Substitutions in a minibinder directed against immunity protein Imm1

The target is immunity protein Imm1 from Pseudonocardiaceae.

Target sequence: MVALRAWYDPDNDDEPIIVGTTADVDTFLDRLQADRAAMQVPPLMQLSRRDAEGWAVLHIGVNTDRGVLAHTDATGSFVTTNGTATDQPLTYDYMGHVREVPGNAEVPLDDVRRAVHEFVITNGARPTSVEWQPDEV

Starting binder sequence: ETAFEQALRALEKQPKAERQFEMLYFFYKDVKAEGDLTAELREQIAATLEEIGKKLGISPEEVEEYLQ

Here is the predicted structure of the unmutated complex.
């Protein structure tokens, strides 16, 4: 099983968080959820896999009891959807930078957790346990 | 030898320049952490980050600081 890297703390940019198991995912997401409590804008972070099959990136945002995922690889870029019509974008904090997501991109945090587990288990495939919409400009 | 081509294939699917920059920066960090960073690959990454950076108002000097 290939260990994945999460880059969350820019002050320790030579020390990634290693995510190799679903237990590691839970620890990582619990940290993001705990950090959310002290932030005005929810955190969004990156988890990636690089190997002979290519490079896949999962962006993970945690907002109390909900969150957002975006998955990018050579086949496409997608963001989660909760199935409602989007009206206004939401903002997340990606390592000090404001990033917008579609207003309907947030799904329950339990769904985020299951999907990130799936990303790790499949070694970077786009999770099937959540619904996706194309990531548009 | 194909690491940069792999990165480009995924990057071209990402429509947002700020996300492309972040993705490629952390690709660099991954490659460096794995011991796979050659001078040629670093140069390719730097040039592409500079290209994306123009869209974002990030100077070539700032890009070089990211790659320290």
């Amino acid at each position: 099983m290939v260990a994945l890297r999460a880059w969350y703390d820019p002050d320790n940019d030579d020390e990634p968080i290693i995510v190799g198991t679903t237990a590691d995912v839970d620890t990582f997401l619990d940290r993001l959820q705990a950090d959310r409590a002290a932030m005005q804008v929810p955190p969004l972070m990156q988890l990636s896999r690089r190997d002979a099959e290519g490079w896949a990136v999962l962006h993970i945002g945690v907002n109390t009891d909900r969150g957002v995922l975006a998955h990018t690889d050579a086949t496409g870029s997608f963001v989660t959807t909760n199935g409602t019509a989007t009206d206004q974008p939401l903002t997340y904090d990606y390592m000090g930078h404001v990033r917008e997501v579609p207003g309907n991109a947030e799904v329950p945090l339990d769904d985020v957790r299951r999907a990130v587990h799936e990303f790790v288990i499949t070694n970077g495939a786009r999770p099937t346990s959540v619904e996706w919409q194309p990531d548009e400009v | 030898e194909t690491a940069f081509e792999q990165a480009l294939r995924a990057l071209e699917k990402q429509p947002k320049a700020e996300r492309q920059f972040e993705m490629l920066y952390f690709f660099y960090k991954d490659v460096k952490a794995e011991g796979d960073l050659t001078a040629e690959l670093r140069e390719q990454i730097a040039a592409t980050l500079e290209e994306i950076g123009k869209k974002l108002g990030i100077s070539p000097e700032e890009v070089e600081e990211y790659l320290q």

All structures and binding effects described here come from computation rather than measurement.

1. The first mutant combines Q14K and M23T. In the starting binder, which serves as the template, loop residue Gln14 grazes target Thr72, Ser77 and Asp135, while Met23 in helix 2 lies against target Trp55, Val57, His59 and Thr72. What the pair does, in the prediction, is reduce binding sharply. The mutant cannot be placed reliably on the target. A short, polar threonine may cover this largely hydrophobic patch poorly, but the two substitutions cannot be separated here.

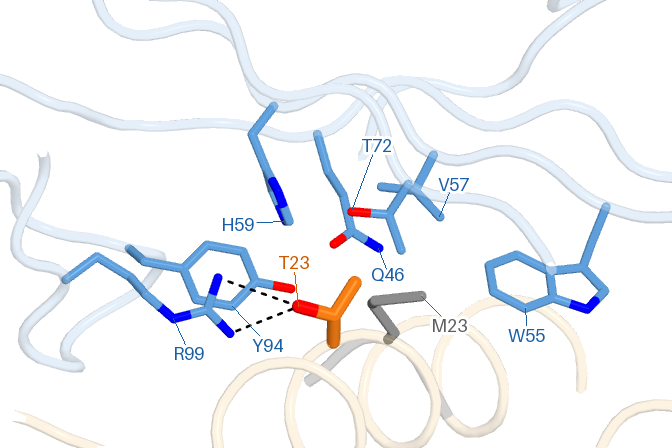
The M23T site, with the old side chain in gray, the new one in orange and target residues, including Trp55, Val57, His59 and Thr72, in blue. Dashes in these pictures mark polar contacts in a single prediction; a bond that most other predictions lack is treated as absent in the text.

2. K16G removes a loop side chain that lightly contacts target Glu100, Glu136 and Val137. The substitution renders the binder less potent in predicted binding. Gly16 makes no steady contact, and despite new polar interactions elsewhere, binder Leu11 leaves target Trp55 and binder Lys13 leaves target Ala74 and Thr75. Glycine probably loosens the loop, and it removes a positive charge from beside an acidic surface.

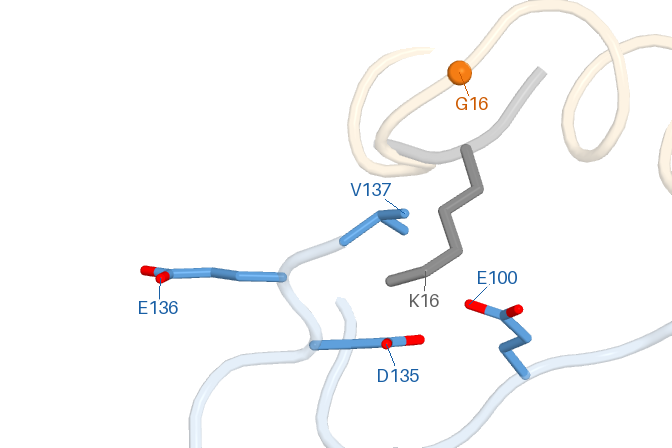
K16G beside target Glu100, Asp135, Glu136 and Val137.

3. R9G and V31Q replace Arg9 in helix 1, which rests on target Ala74, and Val31 in helix 2, which rests on target Arg50. Together they are expected to weaken binding. Gln31 keeps the Arg50 contact, whereas Gly9 only skims target Asp73 and Ala74. Lost contact and the low helix propensity of glycine are plausible causes, although Gln31 may share the cost.

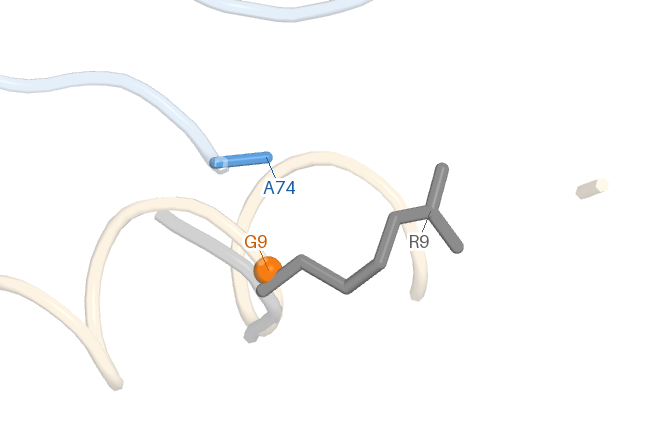
R9G next to target Ala74.

4. D36L replaces a loop aspartate that forms a salt bridge with target Arg50. The likely effect is that binding becomes neither stronger nor weaker, and the template is retained. Leu36 hardly reaches Arg50, so the bridge appears dispensable, perhaps because binder Glu34 also pairs with that arginine.

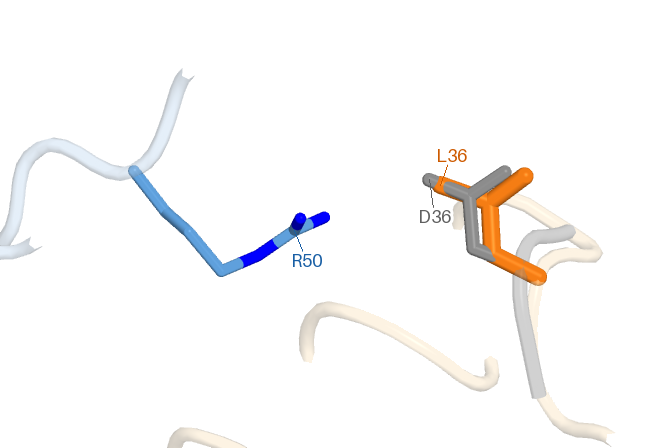
D36L next to target Arg50.

5. Q14H alters only the loop glutamine that brushes target Thr72, Ser77 and Asp135. Given this substitution, the expectation is diminished binding. His14 sits loosely by target Ser77, Asp135 and Val137, while binder Leu11 loses target Trp55 and binder Pro15 loses target Asp135. The rigid ring may disturb neighbouring residues without making a firm contact of its own.

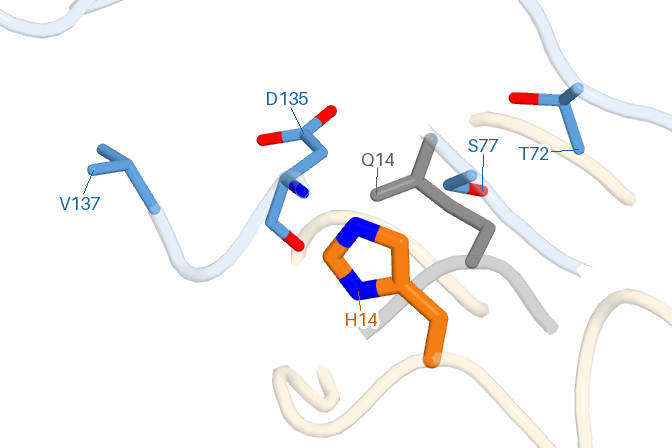
Q14H among target Thr72, Ser77, Asp135 and Val137.

6. R19Y replaces an arginine in helix 2 that lies close to the like charge of target Arg99. With R19Y introduced, the predicted affinity rises, and this mutant becomes the template. Tyr19 lies against target Tyr94 and Arg99 and hydrogen bonds to the backbone of target Glu100. The gain probably comes from exchanging electrostatic repulsion for a neutral ring that offers both a packing surface and a hydroxyl group.

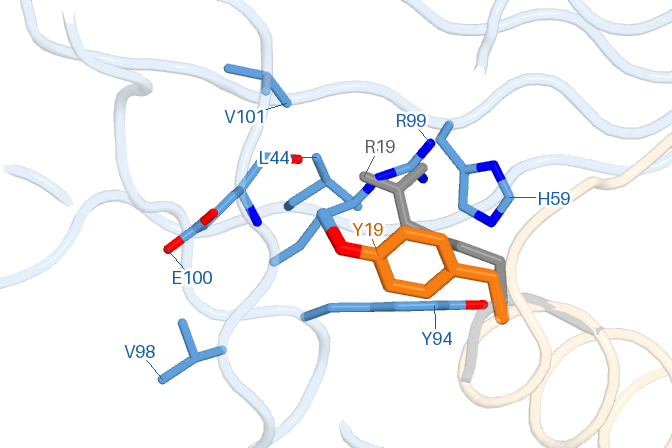
R19Y with nearby target residues, including His59, Tyr94, Arg99 and Glu100.

7. K13G and P15Y are made together. Lys13, at the end of helix 1, contacts target Ala74, Thr75 and Gly76, and Pro15 in the following loop nestles against target Asp135, Glu136 and Val137. What these substitutions do is lower predicted binding substantially. Gly13 loses the lysine's contacts, and Tyr15 retains only Glu136 and Val137. Binder Lys16 also gives up the salt bridge to target Asp135 and the hydrogen bond to the Glu136 backbone that it makes in the template. Either substitution could be unsettling the loop.

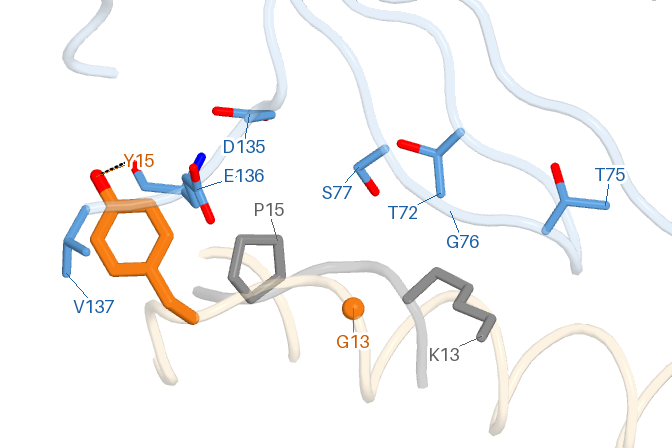
P15Y and K13G with target residues including Thr75, Gly76, Asp135, Glu136 and Val137.

8. P15K changes only the proline that meets target Asp135, Glu136 and Val137. It renders the binder far less potent in modelled binding. Lys15 makes just a glancing contact with Glu136, and binder Lys16 again loses its bonds to Asp135 and Glu136. Although a positive charge might seem suited to these acidic residues, the shape and backbone restraint of proline appear to matter more.

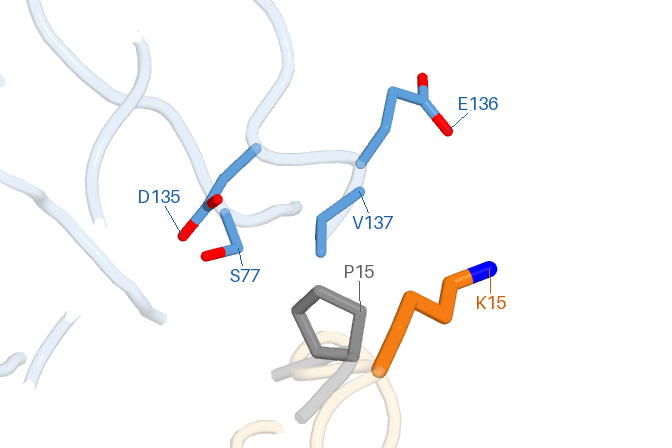
P15K beside target Ser77, Asp135, Glu136 and Val137.

9. A10V and D36S replace Ala10 in helix 1, which touches target Trp55 and Asp73, and Asp36, the salt-bridge partner of target Arg50. The pair is expected to improve binding, and both substitutions join R19Y in the template. Val10 keeps the alanine's contacts and also reaches target Thr72 and Ala74, while Ser36 scarcely meets Arg50. Binder Gln6 trades a hydrogen bond to the backbone of target Ala52 for bonds to Arg50 and the backbone of target Asp51. Fuller packing by valine is a plausible explanation, but neither substitution is tested alone.

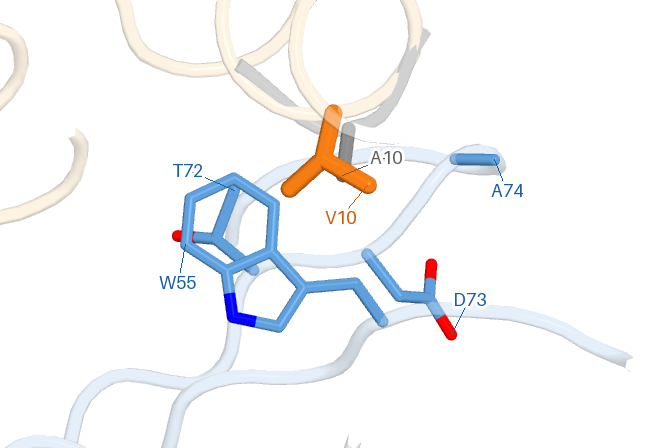
A10V among target Trp55, Thr72, Asp73 and Ala74.

10. P15K is now made in the updated template, where the proline still lies along target Asp135, Glu136 and Val137. The likely effect is that binding becomes much weaker. Lys15 holds only Val137, and binder Gln6 loses its bonds to target Arg50 and Asp51. New hydrogen bonds from binder Gln14 to target Thr72 and Ser77 do not compensate. The preference for proline therefore seems to persist across templates.

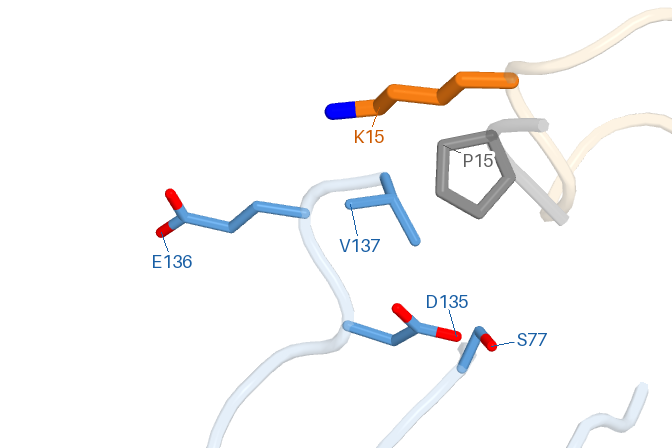
P15K in the updated template, with target Ser77, Asp135, Glu136 and Val137.

11. This mutant pairs P15K with M23Q, altering both the proline beside target Asp135 to Val137 and the methionine set against target Trp55, Val57, His59 and Thr72. Given both substitutions, greatly diminished binding is expected. Lys15 is left with marginal contacts, and Gln23 hydrogen bonds to His59 but loses the methionine's packing. Since P15K is already damaging alone, this comparison says little about the contribution of glutamine.

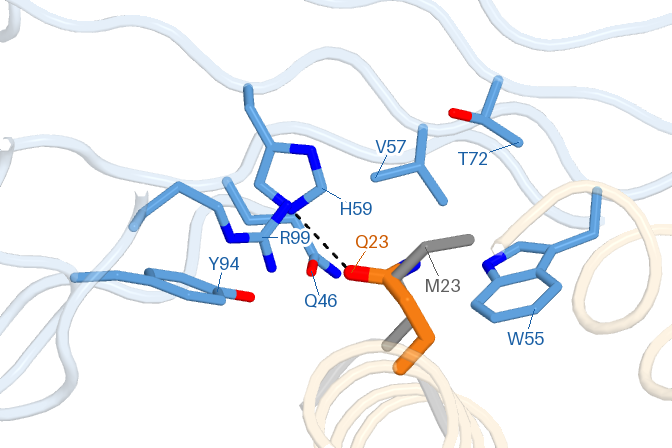
M23Q with target residues including Trp55, Val57, His59 and Thr72.

12. M23Q is next made by itself, again replacing the methionine that spans target Trp55, Val57, His59 and Thr72. With it introduced, the computed affinity falls steeply. Gln23 rests only against His59. In helix 1 of the binder, Gln6 loses its packing with target Arg50 and Trp55, and Val10 parts from target Ala74. Glutamine is similar to methionine in length, so the patch probably requires nonpolar character as well as reach.

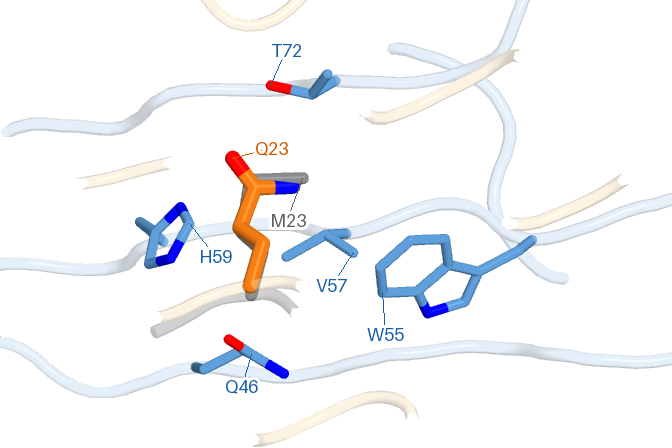
M23Q alone, facing target Gln46, Trp55, Val57, His59 and Thr72.

13. P15Y is combined with D30Y. Pro15 contacts target Asp135 to Val137, while Asp30 in helix 2 lies against target Arg5 and hydrogen bonds to target Trp7 and Ser48. What the two tyrosines do, as modelled, is reduce binding severely. No dependable binding arrangement emerges, so there are no new contacts to interpret. Losing the proline fits the earlier results, and a bulky ring at position 30 may also disrupt the aspartate's hydrogen bonds.

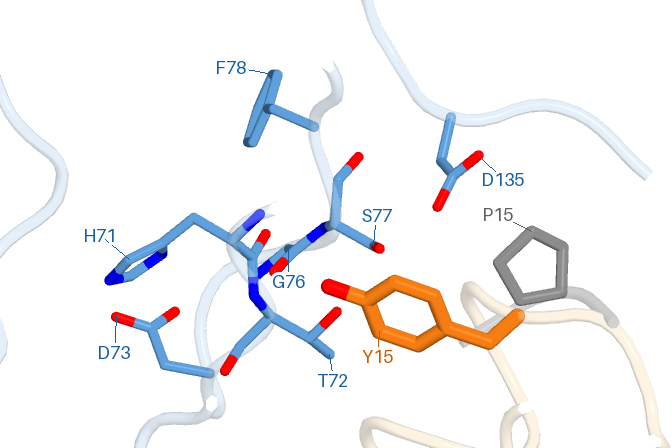
P15Y laid onto the template's pose, with target residues including Thr72, Gly76, Ser77 and Asp135.

14. Q14I places a branched, hydrophobic residue where glutamine lightly touches target Thr72, Ser77 and Asp135. It renders the binder less potent at binding, according to the prediction. Ile14 does settle against Thr72, but binder Lys16 loses its bonds to target Asp135 and Glu136. As with histidine, a less flexible side chain here may displace neighbouring contacts that are worth more than any it adds.

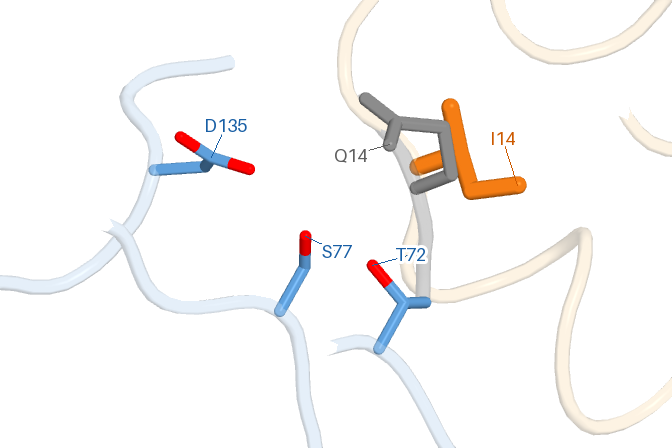
Q14I among target Thr72, Ser77 and Asp135.

15. A7E and M23K introduce charges at Ala7 in helix 1, which touches target Trp55, and at Met23, which contacts the same tryptophan along with target Val57, His59 and Thr72. They are expected to weaken binding greatly. The prediction yields no trustworthy placement of the binder. Burying charged groups near Trp55 is probably costly, in keeping with the other polar replacements of Met23, though the share of each substitution is unknown.

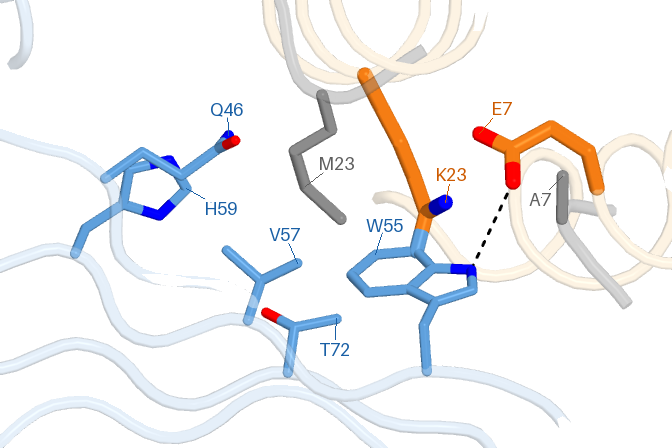
M23K and A7E with target Gln46, Trp55, Val57, His59 and Thr72.

16. L11H and Y66R replace Leu11 in helix 1, which leans on target Trp55, and Tyr66 in helix 4, which just reaches target His97. The likely effect is that binding becomes far weaker. His11 has only slight contact with Trp55, Arg66 remains marginal at His97, and binder Gln6 loses its bonds to target Arg50 and Asp51. Reduced hydrophobic cover of Trp55 is a plausible cause, but an effect of Y66R on the binder's fold cannot be excluded.

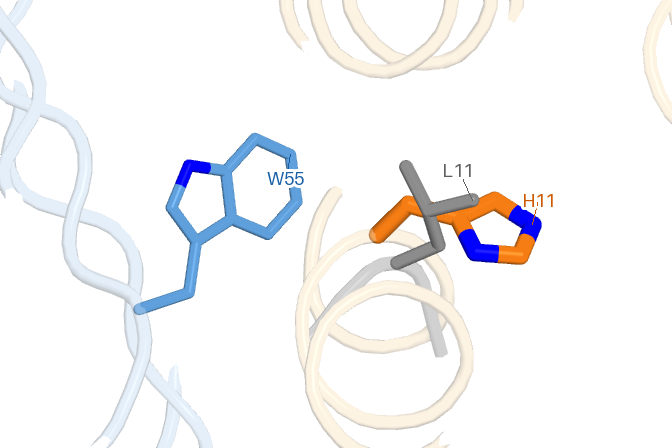
L11H next to target Trp55.

The best design overall is mutant 9, which carries A10V, R19Y and D36S. Its predicted binding is far better than that of the starting binder, and its interface is modelled with confidence.

Final binder sequence: ETAFEQALRVLEKQPKAEYQFEMLYFFYKDVKAEGSLTAELREQIAATLEEIGKKLGISPEEVEEYLQ

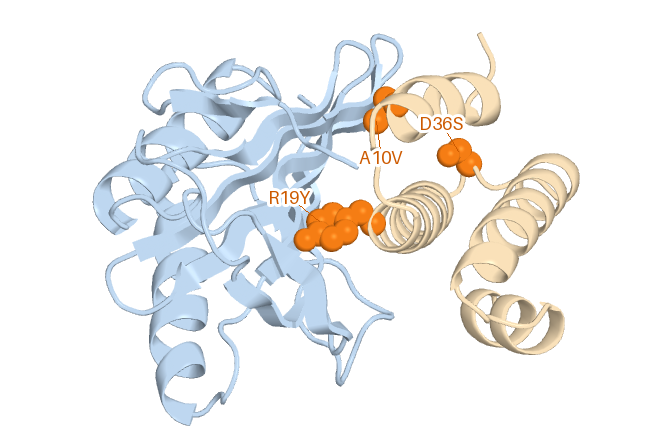
The whole final complex, with the target in pale blue, the binder in pale orange and the side chains that differ from the start as orange spheres.

The predictions favor a binder that covers target Trp55 and its neighbours with nonpolar side chains, supplied here by Ala7, Val10, Leu11, Met23 and Phe27. The evidence is clearest at position 23, where every mutant with a polar or charged replacement fares much worse. Near target Arg99, they favor a neutral aromatic residue at binder position 19, able to hydrogen bond to the Glu100 backbone, over a positive charge. Along target Asp135 to Val137, they favor a binder loop that keeps Gln14, Pro15 and Lys16, with the proline apparently setting the shape and the lysine supplying the complementary charge.

The rest of the modelled interface is less directly tested. Binder Phe26 lies against target Trp7 and Met95, and Asp30 hydrogen bonds to target Trp7 and Ser48. Binder Glu22 pairs with target Arg99, Glu34 with target Arg5 and Arg50, and Lys29 with target Asp14, whereas position 36 needs no acidic side chain. The computed results argue against replacing Pro15, placing polar groups on the Trp55 patch, introducing glycine in helix 1 or the following loop, and adding a local contact at the expense of established ones nearby.